Editing a minibinder against a nuclear transport factor 2 family protein

The target was a nuclear transport factor 2 family protein from Actinomycetota.

Target sequence: MAEAHEEIRNLLGRYCEAMDGADWPAVGALFARARLTEEHGHVVAEGAEAVQALYEGGTRLQDGSPGTRHVTSGSIIDLDPDGRGASVRSSYVVLQAAPGLPLQPIISGRYRDRFAPGPDGWHFTERCFLVDQVGDLSHHLTYTLDL

Starting binder: MTKEEKLAKLESLIVQAKQSKSKEEKKELLQQANDLIDEMQPYVNDPEVMINVMQYYLLIVIVRQQ

A model of the two together, with the target as the first chain:
Amino acid sequence: MAEAHEEIRNLLGRYCEAMDGADWPAVGALFARARLTEEHGHVVAEGAEAVQALYEGGTRLQDGSPGTRHVTSGSIIDLDPDGRGASVRSSYVVLQAAPGLPLQPIISGRYRDRFAPGPDGWHFTERCFLVDQVGDLSHHLTYTLDL
Amino acid sequence: MTKEEKLAKLESLIVQAKQSKSKEEKKELLQQANDLIDEMQPYVNDPEVMINVMQYYLLIVIVRQQ
């Protein structure tokens, strides 16, 4: 019980660390047996290769770094009664700073995550991201449309 | 419609929604954009498509807030 909670919390933390370090292979590996979905249930990417390509192709770097700090908080971990999985509800904020860009929140929202135990420990099976507020994403994402 | 044509229409819908002065028209255009994202599910294993789809989804959120 406590061991599963700690493994799951570490996975939540590893996502933040990998994203902020632009370690796209590590981001992909976290979701090797998972799908990324958005709030309407659409699958955005599935598996390590697709997830890595999504984040690597979609993230701007500022002198080699995204300049971001992903903060996950308020995680509510519910283990399935049969021991075959877990659900986690989290809040997130991404902060960004870069040369000429003061530290600011750029997006906030919620994760709805699923996990399962496997031979090498717990692992993601789904991350559903929900977007609640958006600030200035233009220095973080690769889109060029002026909004 | 090809995947390229769907992506172009998706961008066009978002641009039209940004430019709209009507709350009702903006809502309809953004809903059409979301419906088109549904049609992109067969391309989930095509990273070039899905990078764009994810970014357009986020642009929909931005335009909705404006």

Binding was never measured; every structure and outcome here is a computed prediction.

Mutant 1. Tyr57Val, in the binder's third helix, left computed binding essentially unchanged from the starting design, which remained the incumbent. The tyrosine had rested against target Glu38 and Phe129, whereas the shorter valine reached only Glu38. The ring appeared dispensable in this setting.

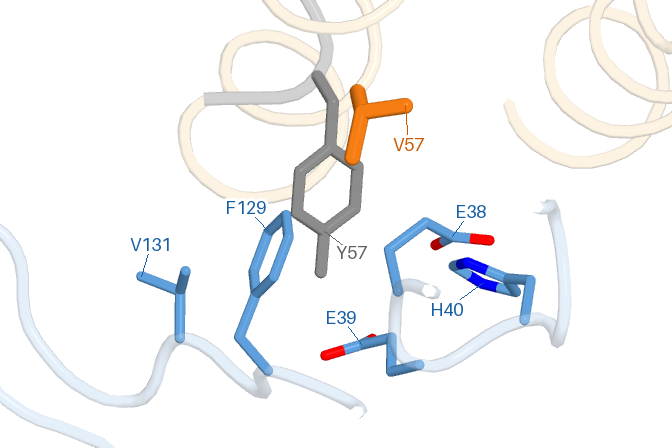
Tyr57Val near target Glu38, Phe129 and Val131, with the old side chain in gray, the new one in orange and target residues in blue. Here and below, any dashes link polar atoms that lie close in one sampled model; the text counts only contacts that most of the models share.

Mutant 2. Leu59Phe, also in the third helix, performed on a par with the incumbent in silico and was not kept. The ring retained the leucine's contacts with target Tyr143, Leu145 and Leu147 and added Thr144. Touching more of the target's tail brought no evident reward.

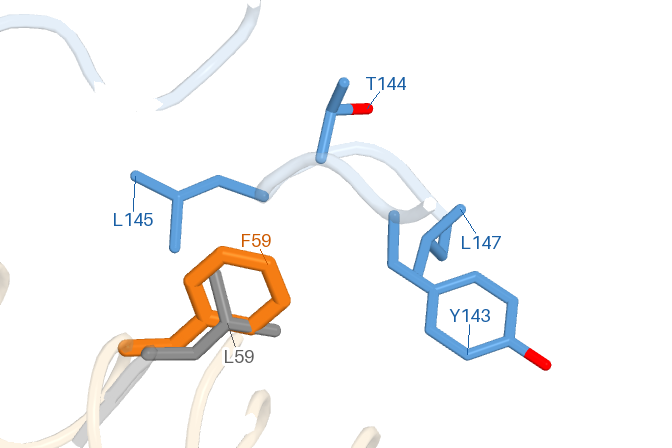
Leu59Phe beside target Tyr143, Thr144, Leu145 and Leu147.

Mutant 3. With Asp38Gln and Leu59Val together, computed binding went down. Gln38, in the second helix, hydrogen-bonded to target His42 just as the aspartate had, while Val59 no longer reached target Tyr143. Reduced hydrophobic coverage was a plausible cause, although the edits were not separated.

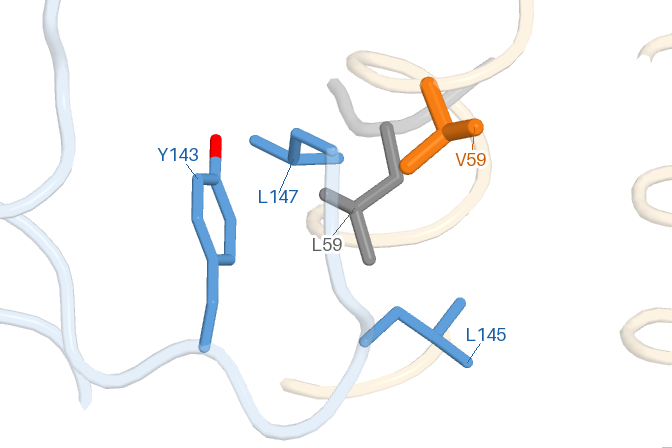
Leu59Val with target Tyr143, Leu145 and Leu147.

Mutant 4. Leu58Ile made no real difference to computed binding, so the incumbent stayed. In the third helix, the leucine had only grazed target Ile107, Val131 and Leu141, and the isoleucine was similarly remote from Val131, Leu137 and Leu141. Moving the branch point without adding size left this hydrophobic patch loosely covered.

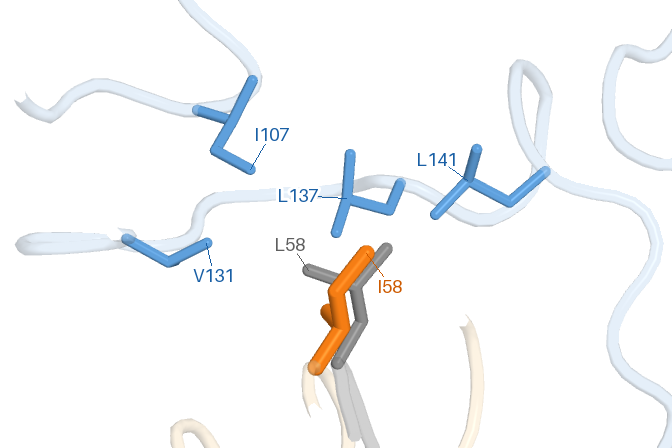
Leu58Ile facing target Ile107, Val131, Leu137 and Leu141.

Mutant 5. Leu58Phe outperformed the incumbent in silico by a wide margin and replaced it. The phenylalanine settled against target Ile107, Val131 and Leu141, which the leucine had merely brushed, and binder Ile62 gained contact with target Leu137 and Tyr143. The broad, rigid ring probably filled space that the smaller side chains had left empty.

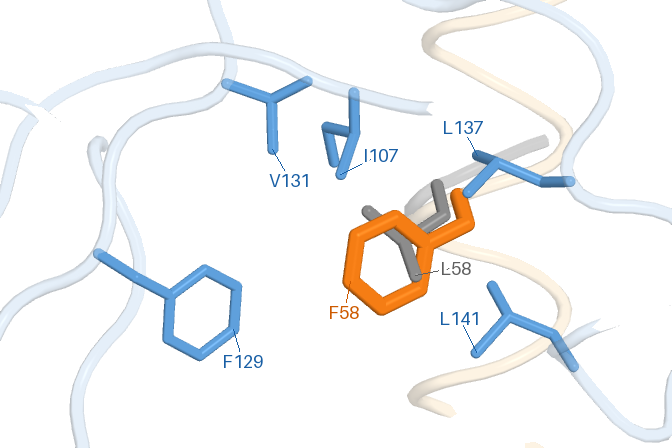
Leu58Phe among target Ile107, Phe129, Val131, Leu137 and Leu141.

Mutant 6. Combining Val44Leu with the reversion Phe58Leu sent computed binding sharply down. Leu58 again fell short of the hydrophobic patch. In the loop before the third helix, binder Leu44 gave up the valine's close fit against target Val43, Val44 and Ala45. Losing the ring probably explained much of the drop, given mutant 5, but the loop edit may have contributed.

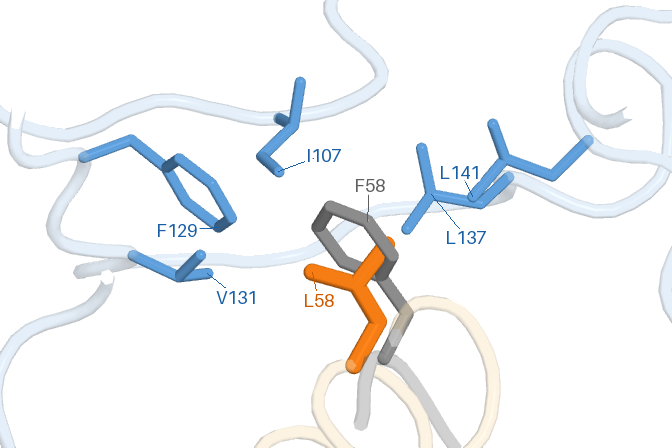
Phe58Leu with target Ile107, Phe129, Val131, Leu137 and Leu141.

Mutant 7. Met50Ile, early in the third helix, underperformed in silico. The methionine had leaned on target Val44, while the isoleucine found no stable partner, and neighbouring binder Ile51 lost target Leu54. A shorter, beta-branched side chain may have lacked the reach for this site.

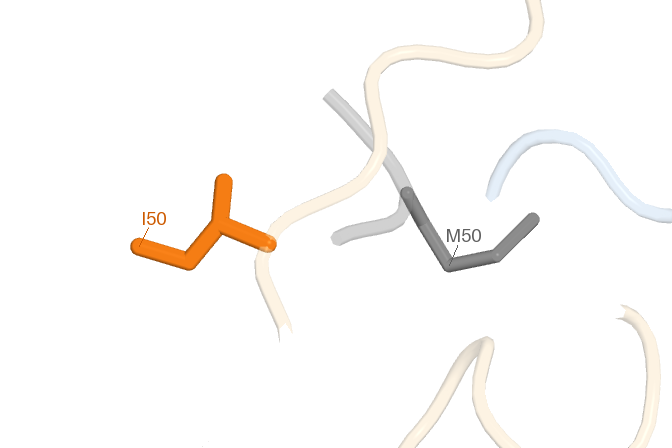
Met50Ile, with the old binder laid onto the new pose and no target residue near enough to draw.

Mutant 8. Computed binding went up with Asp38Ser and Met50Gln, and this pair entered the incumbent. Binder Ser38 hydrogen-bonded to target His42, now through its backbone as well, while Gln50 made no persistent target contact. The binder shifted its pose, and its Asn34 gained a hydrogen bond to target His40. A small polar residue may have suited the histidine-bearing loop, but neither edit could be credited alone.

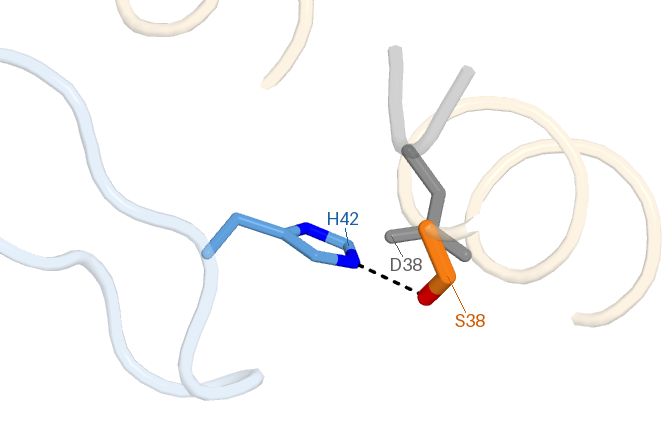
Asp38Ser next to target His42.

Mutant 9. The pair Val44Thr and Ile62Lys underperformed badly in silico. Binder Thr44 gained a hydrogen bond to the backbone of target Val43. In the third helix, Lys62 kept target Val134 but traded Leu145 for Leu147, and the pose moved. Placing a charge among these nonpolar residues may have been costly, though the threonine's share was unknown.

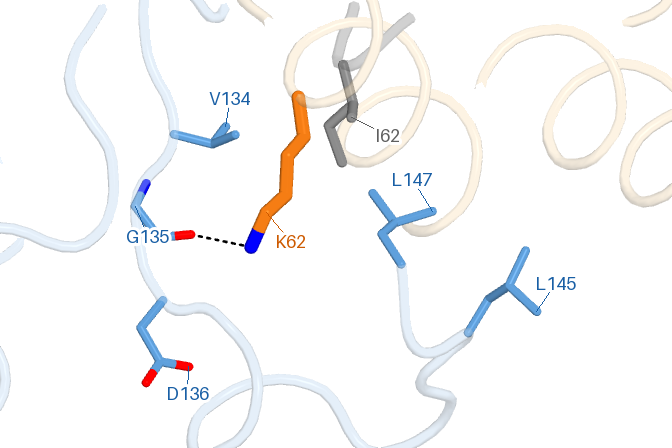
Ile62Lys near target Val134, Leu145 and Leu147.

Mutant 10. Tyr57Val, tried again on the current incumbent, outperformed it in silico and was carried forward. The tyrosine had by now been touching target Glu38, Glu39, His40 and Val131, with hydrogen bonds to Glu39 and the Val131 backbone; valine kept only Glu38. Elsewhere, binder Lys18 and Asn45 gained hydrogen bonds to the backbones of target Thr144 and Glu46, respectively. Removing the ring may have let the shifted binder settle better, a benefit unavailable in mutant 1.

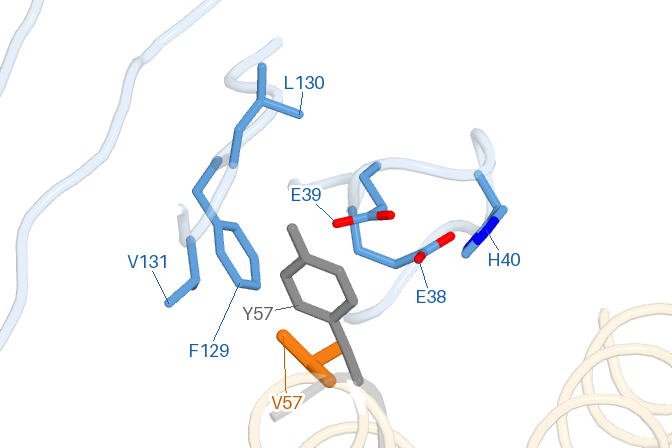
Tyr57Val beside target Glu38, Glu39, His40 and Val131.

Mutant 11. Phe58Met brought a steep fall in computed binding. The phenylalanine had spanned target Ile107, Val131, Leu137, Leu141 and Leu145, whereas methionine met only Val131 and Tyr143. As with leucine and isoleucine, being hydrophobic seemed insufficient without the ring's breadth.

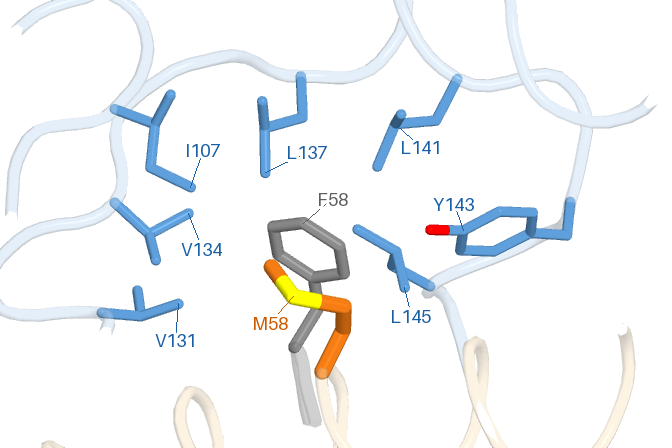
Phe58Met amid target Ile107, Val131, Leu137, Leu141, Tyr143 and Leu145.

Mutant 12. Val61Leu, one helical turn further on, greatly underperformed the incumbent in silico. Leucine kept target Val131 and Val134 but lost Gln133, and binder Phe58 slipped away from target Leu145. The longer side chain may have propped the helix off a strand that the compact valine fitted closely.

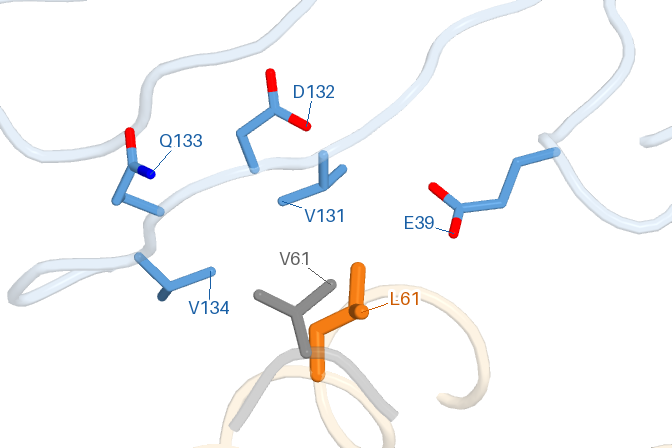
Val61Leu against target Val131, Gln133 and Val134.

Mutant 13. When Leu59Phe was repeated, computed binding went down. Leucine had engaged target Leu145 and Leu147, but the ring held only Leu147, with which binder Lys18 lost contact. Bulk that had been tolerated in mutant 2 apparently fitted less well after the intervening edits.

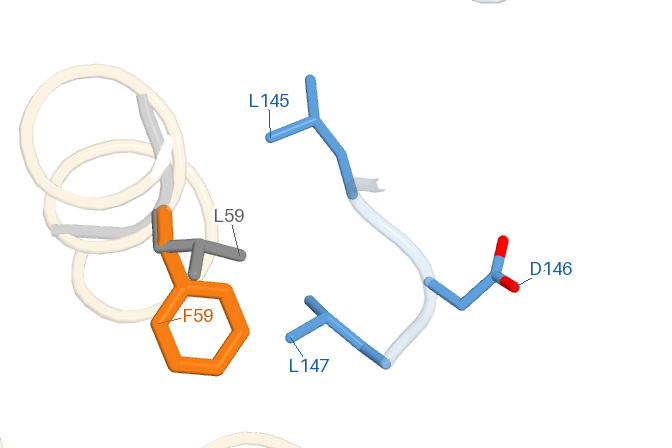
Leu59Phe near target Leu145, Asp146 and Leu147.

Mutant 14. Lys18Ile with Phe58Tyr roughly matched the incumbent in silico and was not adopted. In the first helix, Ile18 stayed on target Leu147 but could not form the lysine's hydrogen bond to the Thr144 backbone. Tyr58 covered most of the same patch as phenylalanine, exchanging target Leu145 for Val134 and Tyr143. This fitted a preference for a ring at 58, although opposing effects could have cancelled.

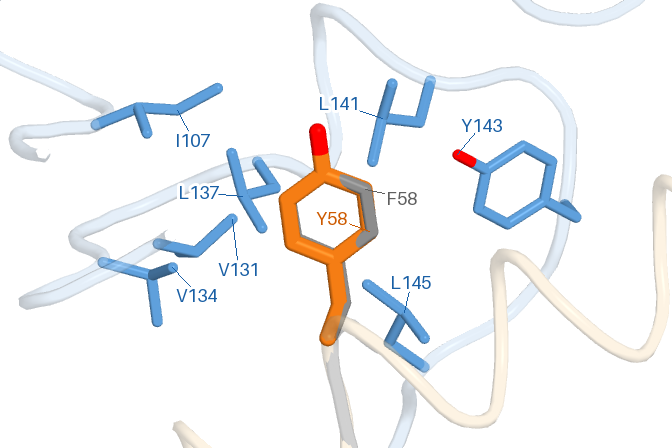
Phe58Tyr with target Ile107, Val131, Val134, Leu137, Leu141 and Tyr143.

Mutant 15. Arg64Glu, near the end of the third helix, lowered computed binding. The arginine had formed a salt bridge with target Glu39, whereas the glutamate made no lasting contact. Reversing the charge probably replaced attraction with repulsion.

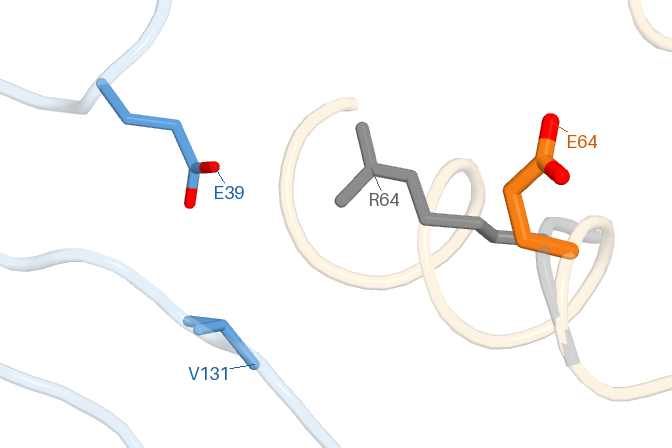
Arg64Glu near target Glu39 and Val131.

Mutant 16. The third-helix edits Met54Val and Val63Tyr together underperformed in silico. Binder Met54 had reached target Val44, Leu54 and Phe129; valine kept only Leu54 of these and picked up Tyr143. Tyr63, like the valine before it, scarcely met target Leu147. The lost reach at binder position 54 was the likelier cause, though it was not tested alone.

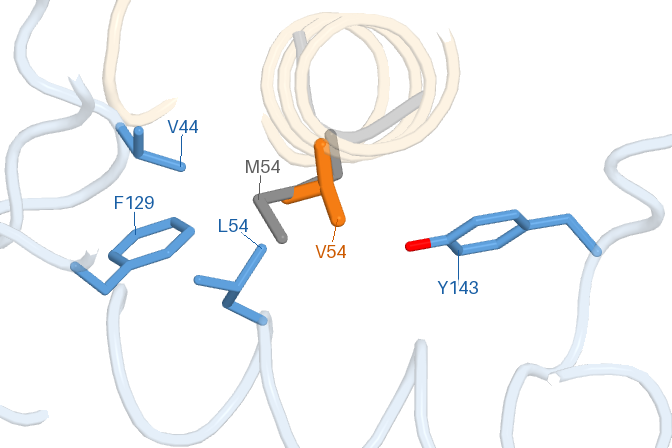
Binder edit Met54Val among target Val44, Leu54, Phe129 and Tyr143.

Mutant 17. Computed binding held about level with Ile60Phe, leaving the incumbent in place. This third-helix position moved its contact from target Glu39 to His40, and binder Arg64 gained a hydrogen bond to the target's Val131 backbone. The polar loop seemed to accept either hydrophobic side chain.

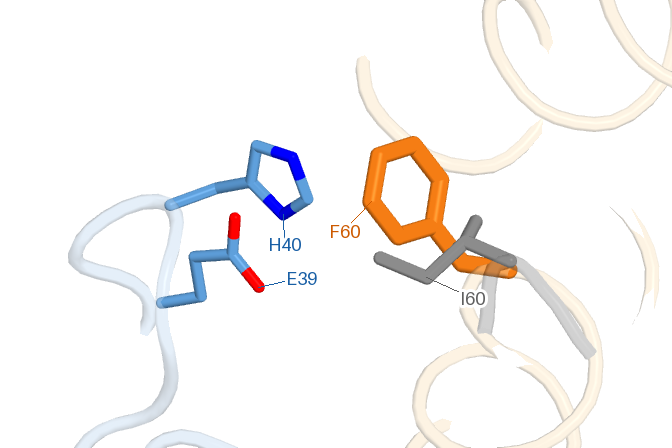
Ile60Phe beside target Glu39 and His40.

Mutant 18. With Ala17Asn and Lys18Pro in the first helix, computed binding went far down. Asn17 lost the alanine's faint contact with target Leu147, and Pro18 kept Leu147 but lacked the hydrogen bond to Thr144. Mutant 14 had lost that bond with little net effect, so helix distortion by proline was a more plausible explanation, though the asparagine could not be excluded.

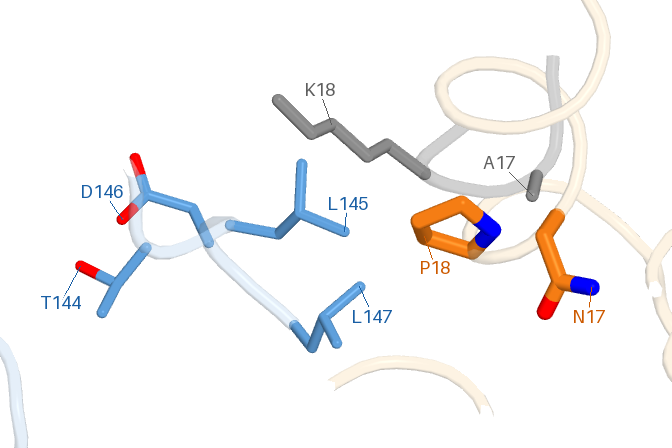
Lys18Pro and Ala17Asn alongside target Thr144, Leu145, Asp146 and Leu147.

The best design overall was mutant 10, carrying Asp38Ser, Met50Gln, Tyr57Val and Leu58Phe. It far outperformed the start in silico, and its interface was predicted with confidence.

Final binder: MTKEEKLAKLESLIVQAKQSKSKEEKKELLQQANDLISEMQPYVNDPEVQINVMQYVFLIVIVRQQ

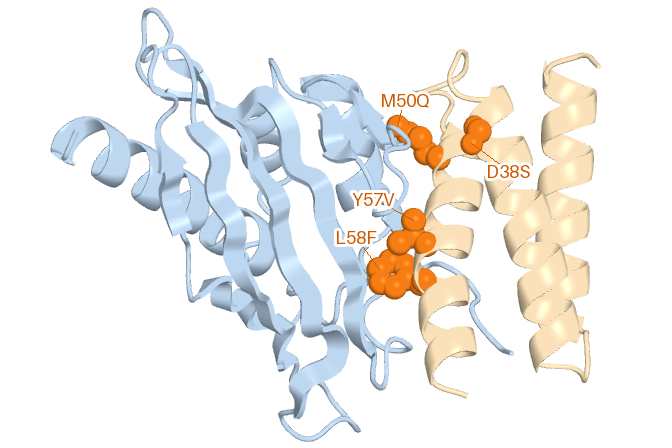
The final complex, with the target in pale blue, the binder in pale orange and side chains that differ from the start as orange spheres.

Against this target, the predictions favored a largely hydrophobic face on the binder's third helix. The clearest preference was for an aromatic ring at position 58, preferably phenylalanine, covering target Ile107, Val131, Leu137 and Leu141. Around it, they favored a compact valine at 61 against the target's Val131 to Val134 strand, leucine at 59 and isoleucine at 62 against target Leu145 and Leu147, and a long methionine at 54 reaching target Phe129. Valine beat tyrosine at 57 only once the other edits were present.

At the edges, the models favored a positive charge at binder position 64 opposite target Glu39. Binder Ser38 and Gln50 were favored as a pair: in the final model, the serine hydrogen-bonded to target His42 and the glutamine to the backbone of target Val44. The predictions argued against nonaromatic residues at 58, extra bulk at 59 or 61, isoleucine at 50 and glutamate at 64. More tentatively, because these came in paired edits, they also disfavored lysine at 62, shortening 54, replacing the binder's Val44 and putting proline in the first helix.